How does a helix hold on to a surface that offers so few large side chains to grip? This site on a DOMON-like domain-containing protein from Alphaproteobacteria lies mostly on β-strands rich in alanine, with charged residues around them. A binder must cover flat, nonpolar ground while accommodating both kinds of charge.

The target sequence: MHELVLHPDCVAGPIKRVSAAIQPTPDGCRAKFRLDGDIGQIKVPVHAASERMDNLWKTTCFEIFWQPHGGSSYREFNLSPSSRWAAYDFDGFRENSRDAPVPAIAIACAAHDAKLELEAGIASALPLPADVALNAIVEDVDGNIEFWALAFADGKPEFHSDICRALTLEPL

The starting minibinder: MKSFSSRNIQTLEEAAEFIEEIIEKLEEIEEIDDPEKRKILLFLLEIDIKAVEINLRFMKEDLQ

A model of the two together, with the target as the first chain:
Amino acid sequence: MHELVLHPDCVAGPIKRVSAAIQPTPDGCRAKFRLDGDIGQIKVPVHAASERMDNLWKTTCFEIFWQPHGGSSYREFNLSPSSRWAAYDFDGFRENSRDAPVPAIAIACAAHDAKLELEAGIASALPLPADVALNAIVEDVDGNIEFWALAFADGKPEFHSDICRALTLEPL
Amino acid sequence: MKSFSSRNIQTLEEAAEFIEEIIEKLEEIEEIDDPEKRKILLFLLEIDIKAVEINLRFMKEDLQ
């Protein structure tokens, strides 16, 4: 598990620790995210049917950015505690955004008073080696937003920055 | 193939019901002749198994 850092512009809120792990597999990847803190003070989207949905990042949501070596293209995954998900392809920094051809993502999530855990199986072509980002967006009950990542570039939170892709995954 | 109806498991009875649904889904996957389709469905089914594991682990931790 990697510990994520809160963006310096964020005020410390109800979540005290965020950790994440990712495991590449022949069929895609498996990822785990954990929140430690007062889960009753954050908005956790209600469980729903697994389906693709846009704008999941506007509330509590987990993200993976996957950039294969050798190019500027990357894939963004949004993973909701509701089991809804999204996947997008980019040709470079926020360029030519379009839906990625990902047939399915499975999500399991549990939330208790002091902890939330989400695990995802992503059935996607994910070339290796790659640089990846692991992010969390946390919305509290007052609407304040916490941004968590492996690393942040200077300035405003920008999850599309290659600085955030601080984890290198080697071939299987 | 039937999708699973819930990941929100709060009691041991709900966990047992979800395990039965996982077994039924595995039996359906066993009937699929296409090995690539079976492989992907098994990969995704692992997450349903993880849903049971996470919820049971949280229930156990709350008792400690």

All structures and binding effects here are computed, not measured. Each step makes replacements in the binder, starting from the baseline, the best design so far.

Do arginine in place of Lys50, threonine in place of Ala51, proline in place of Phe58 and aspartate in place of Glu61 leave predicted affinity intact? No, it drops sharply. Phe58 covers the target's Ala110, His112 and Lys115 through Glu117, whereas proline keeps only His112 and probably strains the binder's second helix. The shorter Asp61 loses the salt bridge to target Lys115. Arg50 gains one to target Glu119, but the baseline stands.

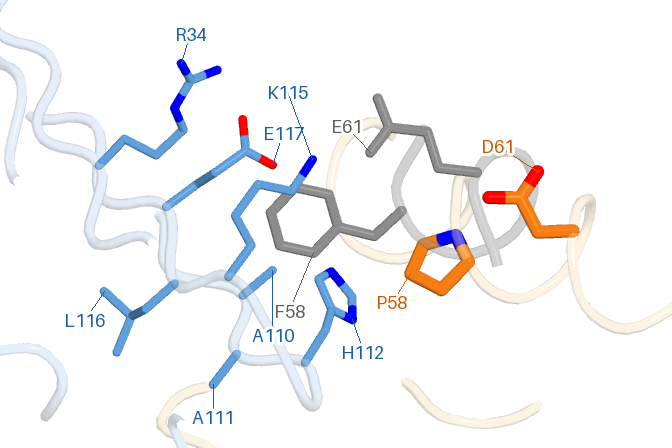
Pro58 and Asp61 near target His112 and Lys115, with old side chains gray, new ones orange and target residues blue. Only one of the repeated predictions is pictured each time, with dashes for its possible hydrogen bonds; the discussion ignores those that don't recur across predictions.

Would proline in place of Leu44, leucine in place of Glu46, threonine in place of Ile54 and methionine in place of Glu61 tighten or loosen the modelled grip? Loosen it greatly, leaving no reliable binding arrangement. Proline may disrupt the helix where Leu44 rests on target Ala104 and Ala106, and neutral residues cannot reproduce the glutamates' salt bridges to target Arg30 and Lys115.

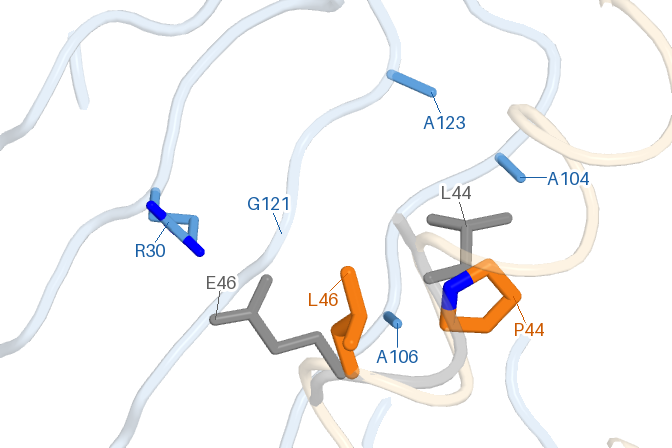
Pro44 and Leu46, overlaid on the baseline, near target Arg30, Ala104 and Ala106.

If a variant had glycine in place of Ser6, glutamate in place of Phe43, histidine in place of Asn55 and methionine in place of Phe58, would it lose grip? Yes, a great deal, by prediction. Phe43 lies across the target's Thr25, Asp27, Arg30 and Gly121 through Ala123. Glutamate makes no lasting contact there, probably being too polar. The binder shifts, and new hydrogen bonds, including one from His55 to target His112, do not compensate.

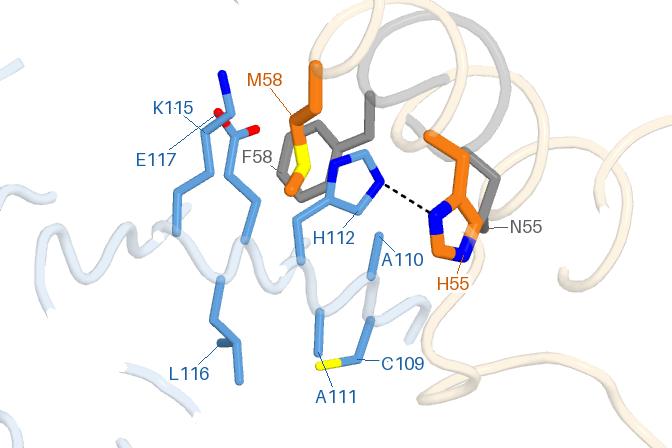
Met58 and His55 beside target Ala110, His112 and Lys115.

Tighter or looser predicted binding with aspartate in place of Arg7, methionine in place of Phe43, isoleucine in place of Leu44 and methionine in place of Ile47? Neither, really, so the baseline stays. In a shifted pose, Met43 still covers target Gly121 through Ala123, while Ile44 and Met47 both touch target Ala106. Keeping these positions hydrophobic seems to preserve the fit, even without Arg7's hydrogen bond or binder Lys39's salt bridge to target Asp27.

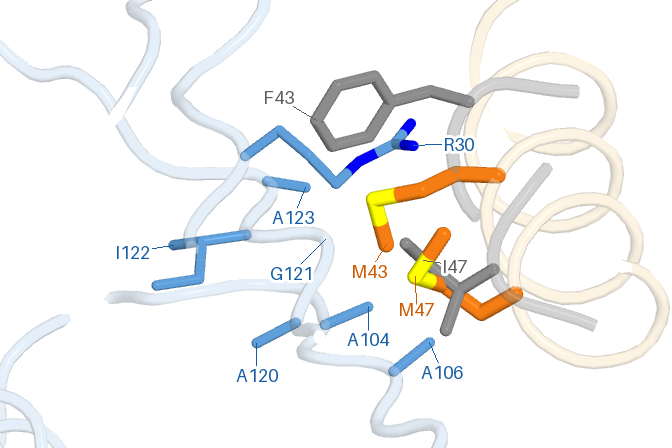
Met43 and Met47 against target Ala106 and Ala120 through Ala123.

Does computed affinity survive lysine in place of Arg7, threonine in place of Lys39, aspartate in place of Phe43 and glutamate in place of Phe58? No, it collapses, and the binder cannot be placed with confidence. Both broad aromatic contacts give way to acids, which are costly to bury and may be repelled by target Asp27 and Glu117.

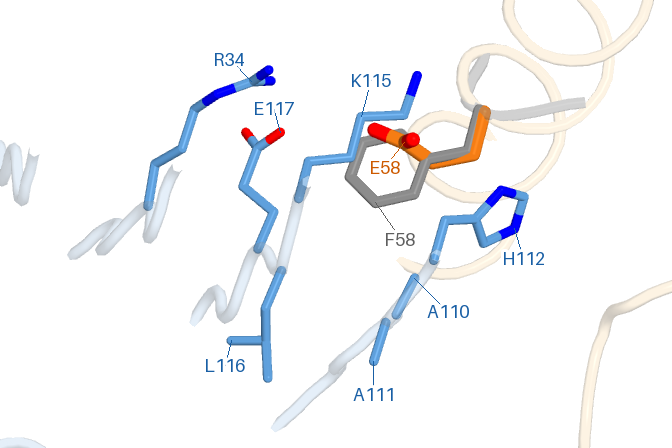
Glu58, overlaid on the baseline, near target His112, Lys115 and Glu117.

Would methionine in place of Ile40, tyrosine in place of Phe43, arginine in place of Glu46 and serine in place of Ala51 strengthen or weaken the predicted hold? Weaken it greatly. Arg46 puts a positive charge beside target Arg30, turning attraction into likely repulsion. Tyr43 hydrogen-bonds to target Thr25 and the Cys29 backbone but gives up most of phenylalanine's packing.

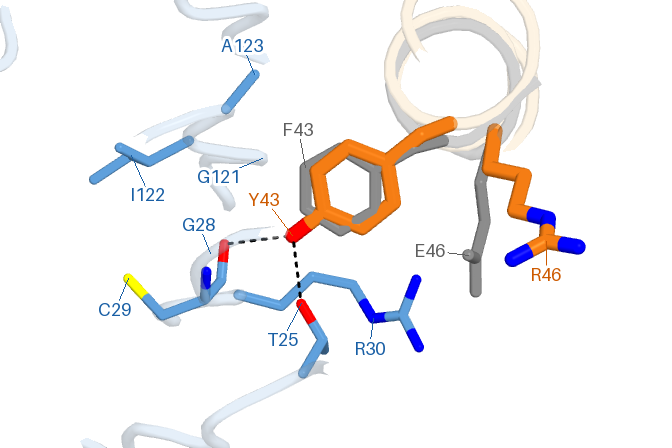
Tyr43 and Arg46 near target Thr25, Cys29 and Arg30.

With leucine in place of Ser6, phenylalanine in place of Lys39, phenylalanine in place of Lys50 and serine in place of Ala51, would the binder lose grip? Yes, its modelled grip would be far looser. The new rings lie against target Asp27 and Glu119 but cannot balance their charges. Binder Phe43 also loses target Thr25, Asp27 and Arg30, which may outweigh Leu6's added packing on target His47.

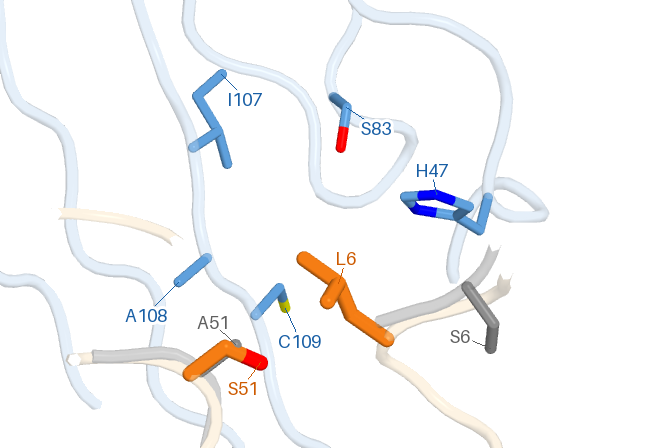
Leu6 and Ser51 near target His47 and Ala108, with the old binder overlaid on the new pose.

Stronger or weaker computed binding with isoleucine in place of Lys39, arginine in place of Leu44, leucine in place of Ile54 and leucine in place of Arg57? Much weaker, with no dependable pose. Arg44 brings a bulky charge to a spot facing target alanines, a likely mismatch. Ile39 and Leu57 also remove the charges that paired with target Asp27 and Glu117.

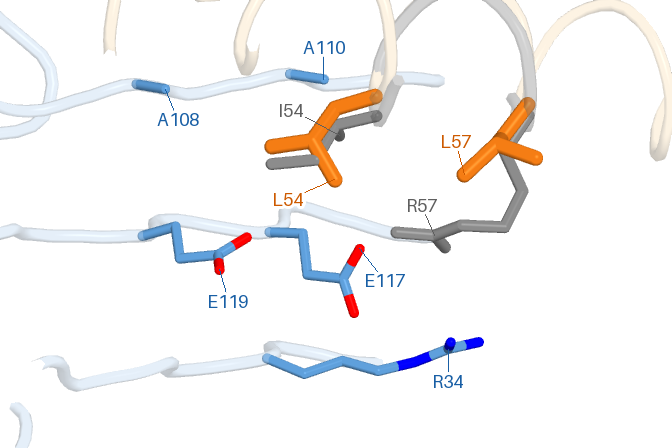
Leu54 and Leu57 near target Ala108, Ala110 and Glu117.

Is predicted affinity preserved with alanine in place of Arg7, arginine in place of Glu46, leucine in place of Phe58 and valine in place of Asp62? No, it falls steeply. The binder shifts, and Arg46 no longer engages target Arg30. Leu58 falls short of target Leu116 and Glu117, suggesting that it is too small, and Val62 forfeits aspartate's bonds to target His112 and Lys115.

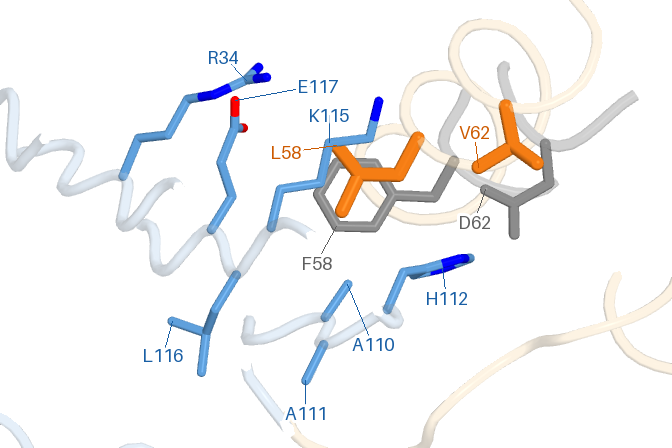
Leu58 and Val62 near target His112, Lys115 and Glu117.

Would tyrosine in place of Ser6, leucine in place of Lys39, threonine in place of Glu46 and serine in place of Phe58 tighten or loosen the computed grip? Loosen it severely, and no trustworthy complex emerges. The charged partners of target Asp27 and Arg30 disappear together, and serine is presumably too small to cover the surface beneath Phe58.

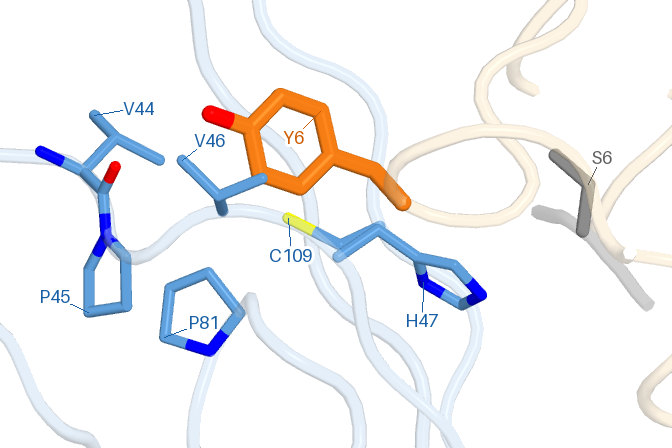
Tyr6, overlaid on the baseline, near target Pro45, His47 and Cys109.

If the binder carried aspartate in place of Ser5, tyrosine in place of Phe43, valine in place of Asn55 and tyrosine in place of Phe58, would its hold slip? Yes, badly, according to the prediction. Both tyrosines keep broad packing and add hydrogen bonds, Tyr43 to target Thr25 and nearby backbone, Tyr58 to target Glu117. The pose shifts and Val55 sits idle, but the contacts do not explain so large a loss.

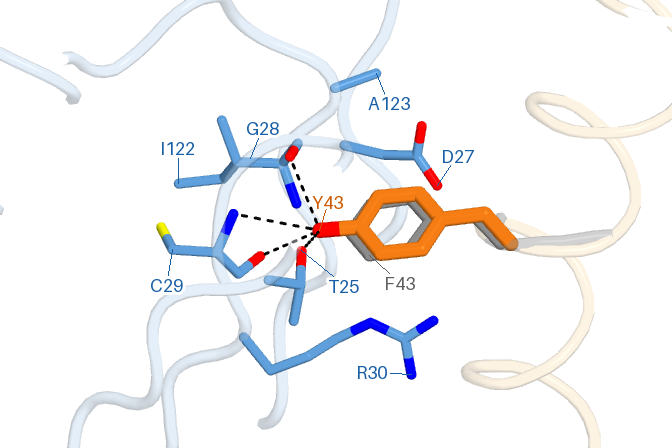
Tyr43 among target Thr25, Cys29, Arg30 and Ile122.

Tighter or looser predicted binding with asparagine in place of Thr11, leucine in place of Glu14, tyrosine in place of Phe18 and glycine in place of Ala51? Tighter, and this becomes the baseline. The binder shifts, and previously idle positions on its first helix engage. Leu14 and Tyr18 pack against target His47, while Asn11 and Tyr18 hydrogen-bond to the target backbone at Ala111 and Cys109. Gly51 only grazes target Ala108 and may make room. The wider interface plausibly explains the gain, though no replacement is tested alone.

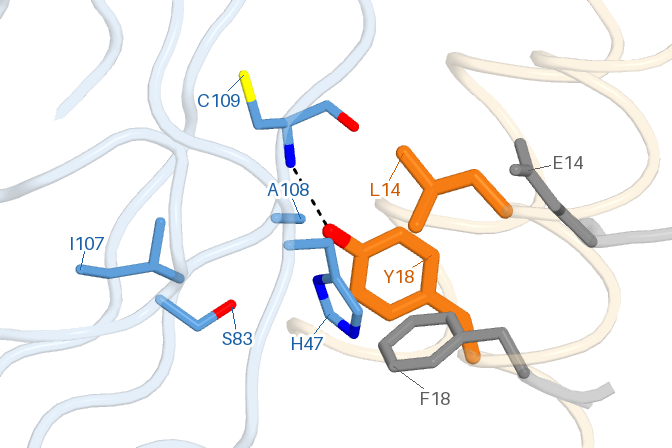
Tyr18 and Leu14 near target His47, Ala108 and Cys109, with the old binder overlaid on the new pose.

Do serine in place of Arg7, serine in place of Asn8, serine in place of Ile32 and arginine in place of Lys50 leave modelled affinity unchanged? No, it increases, and all are carried into the baseline. Arg50 adds a salt bridge to target Glu119, where lysine only packed, and binder Glu61 gains a hydrogen bond to target His112. These may outweigh the bonds that Arg7 and Asn8 made to target Asp113 and His112. Ser32 stays off the interface. Arg50 formed the same bridge in the first step, so it cannot guarantee a gain.

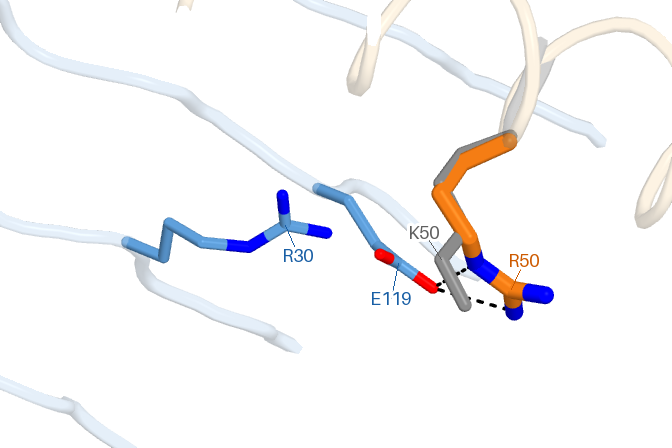
Arg50 near target Glu119 and Arg30.

Would phenylalanine in place of Tyr18, histidine in place of Phe43, glutamine in place of Glu46 and asparagine in place of Arg50 tighten or loosen the expected grip? Loosen it. Without the hydroxyl, Phe18 loses the hydrogen bond to target Cys109. Gln46 and Asn50 still touch target Arg30 and Glu119, but without salt bridges. His43 keeps much of the ring's packing, so the lost polar pairings are a plausible cause.

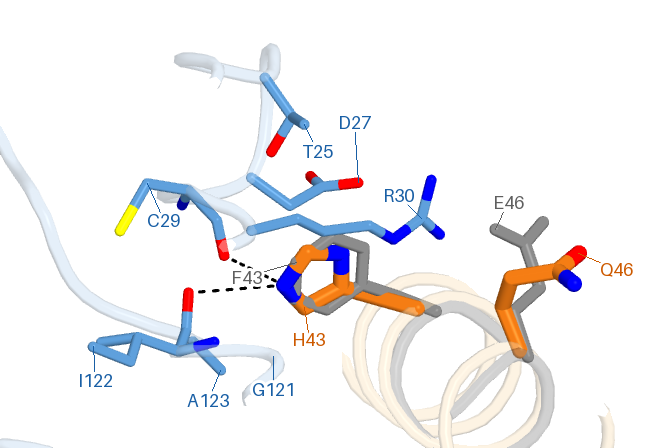
His43 and Gln46 near target Thr25, Cys29 and Arg30.

Given tyrosine in place of Leu14, asparagine in place of Phe43, alanine in place of Leu44 and lysine in place of Asn55, would the binder lose grip? Yes, its predicted grip would be much weaker. Tyr14 and Lys55 retain contact with target His47 and Cys109. Asn43 and Ala44, however, only brush the strands that their larger predecessors covered, which points to lost hydrophobic packing.

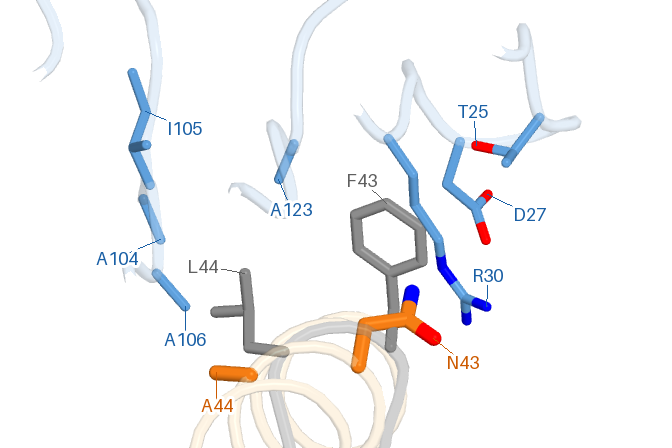
Asn43 and Ala44 facing target Asp27, Arg30 and Ala106.

Firmer or weaker computed binding with arginine in place of Ser7, lysine in place of Ile23, methionine in place of Phe43 and threonine in place of Ile47? Weaker. Thr47 hydrogen-bonds to target Arg30 but loses target Ala108, Ala120 and Gly121, and binder Glu46 loses its salt bridge. Arg7 touches target His112, while Lys23 makes no lasting contact. Met43 covers less than phenylalanine but was tolerated alongside Met47, so the smaller, polar threonine is the likelier problem.

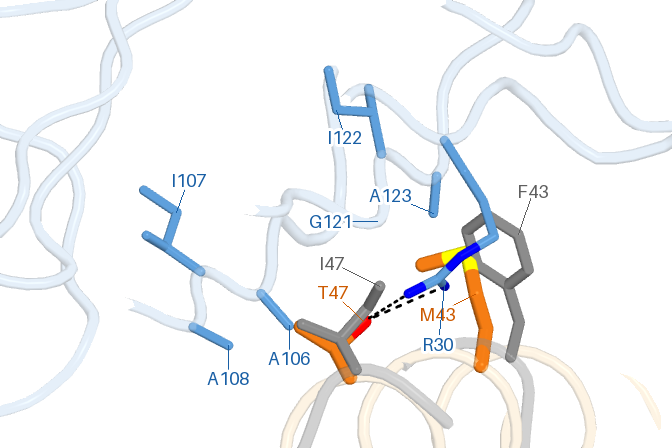
Thr47 and Met43 near target Arg30, Ala106 and Gly121.

The best design comes from the thirteenth step and carries Ser7, Ser8, Asn11, Leu14, Tyr18, Ser32, Arg50 and Gly51. It is predicted to bind far better than the start, with a confidently modelled interface.

Its sequence: MKSFSSSSIQNLELAAEYIEEIIEKLEEIEESDDPEKRKILLFLLEIDIRGVEINLRFMKEDLQ

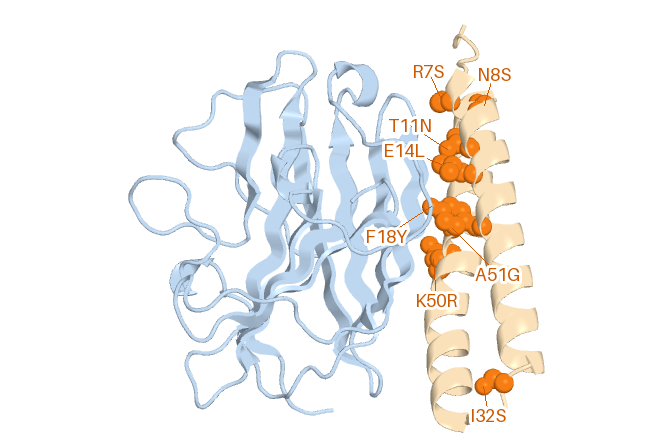
The final complex, with the target pale blue, the binder pale orange and side chains that differ from the start as orange spheres.

For this target, the predictions favor sizeable hydrophobic side chains at binder positions 43, 44 and 47, over the alanine-rich strands, and at 58, beside target Ala110 and His112. Phenylalanine does best at 43 and 58, although methionine at 43 is tolerated in one combination. Around these, they favor complementary charges: binder Glu46 with target Arg30, Arg50 with Glu119, Arg57 with Glu117 and Glu61 with Lys115, with the Lys39 to Asp27 pair apparently less essential. On the first helix, they favor Leu14 and Tyr18 against target His47, with Asn11 and Tyr18 bonding to exposed target backbone.

Because the replacements come in groups, individual roles remain inferences. The predictions nonetheless argue against proline in the second helix, a positive charge at 46, and small, polar or charged residues at the hydrophobic positions, even when they add hydrogen bonds.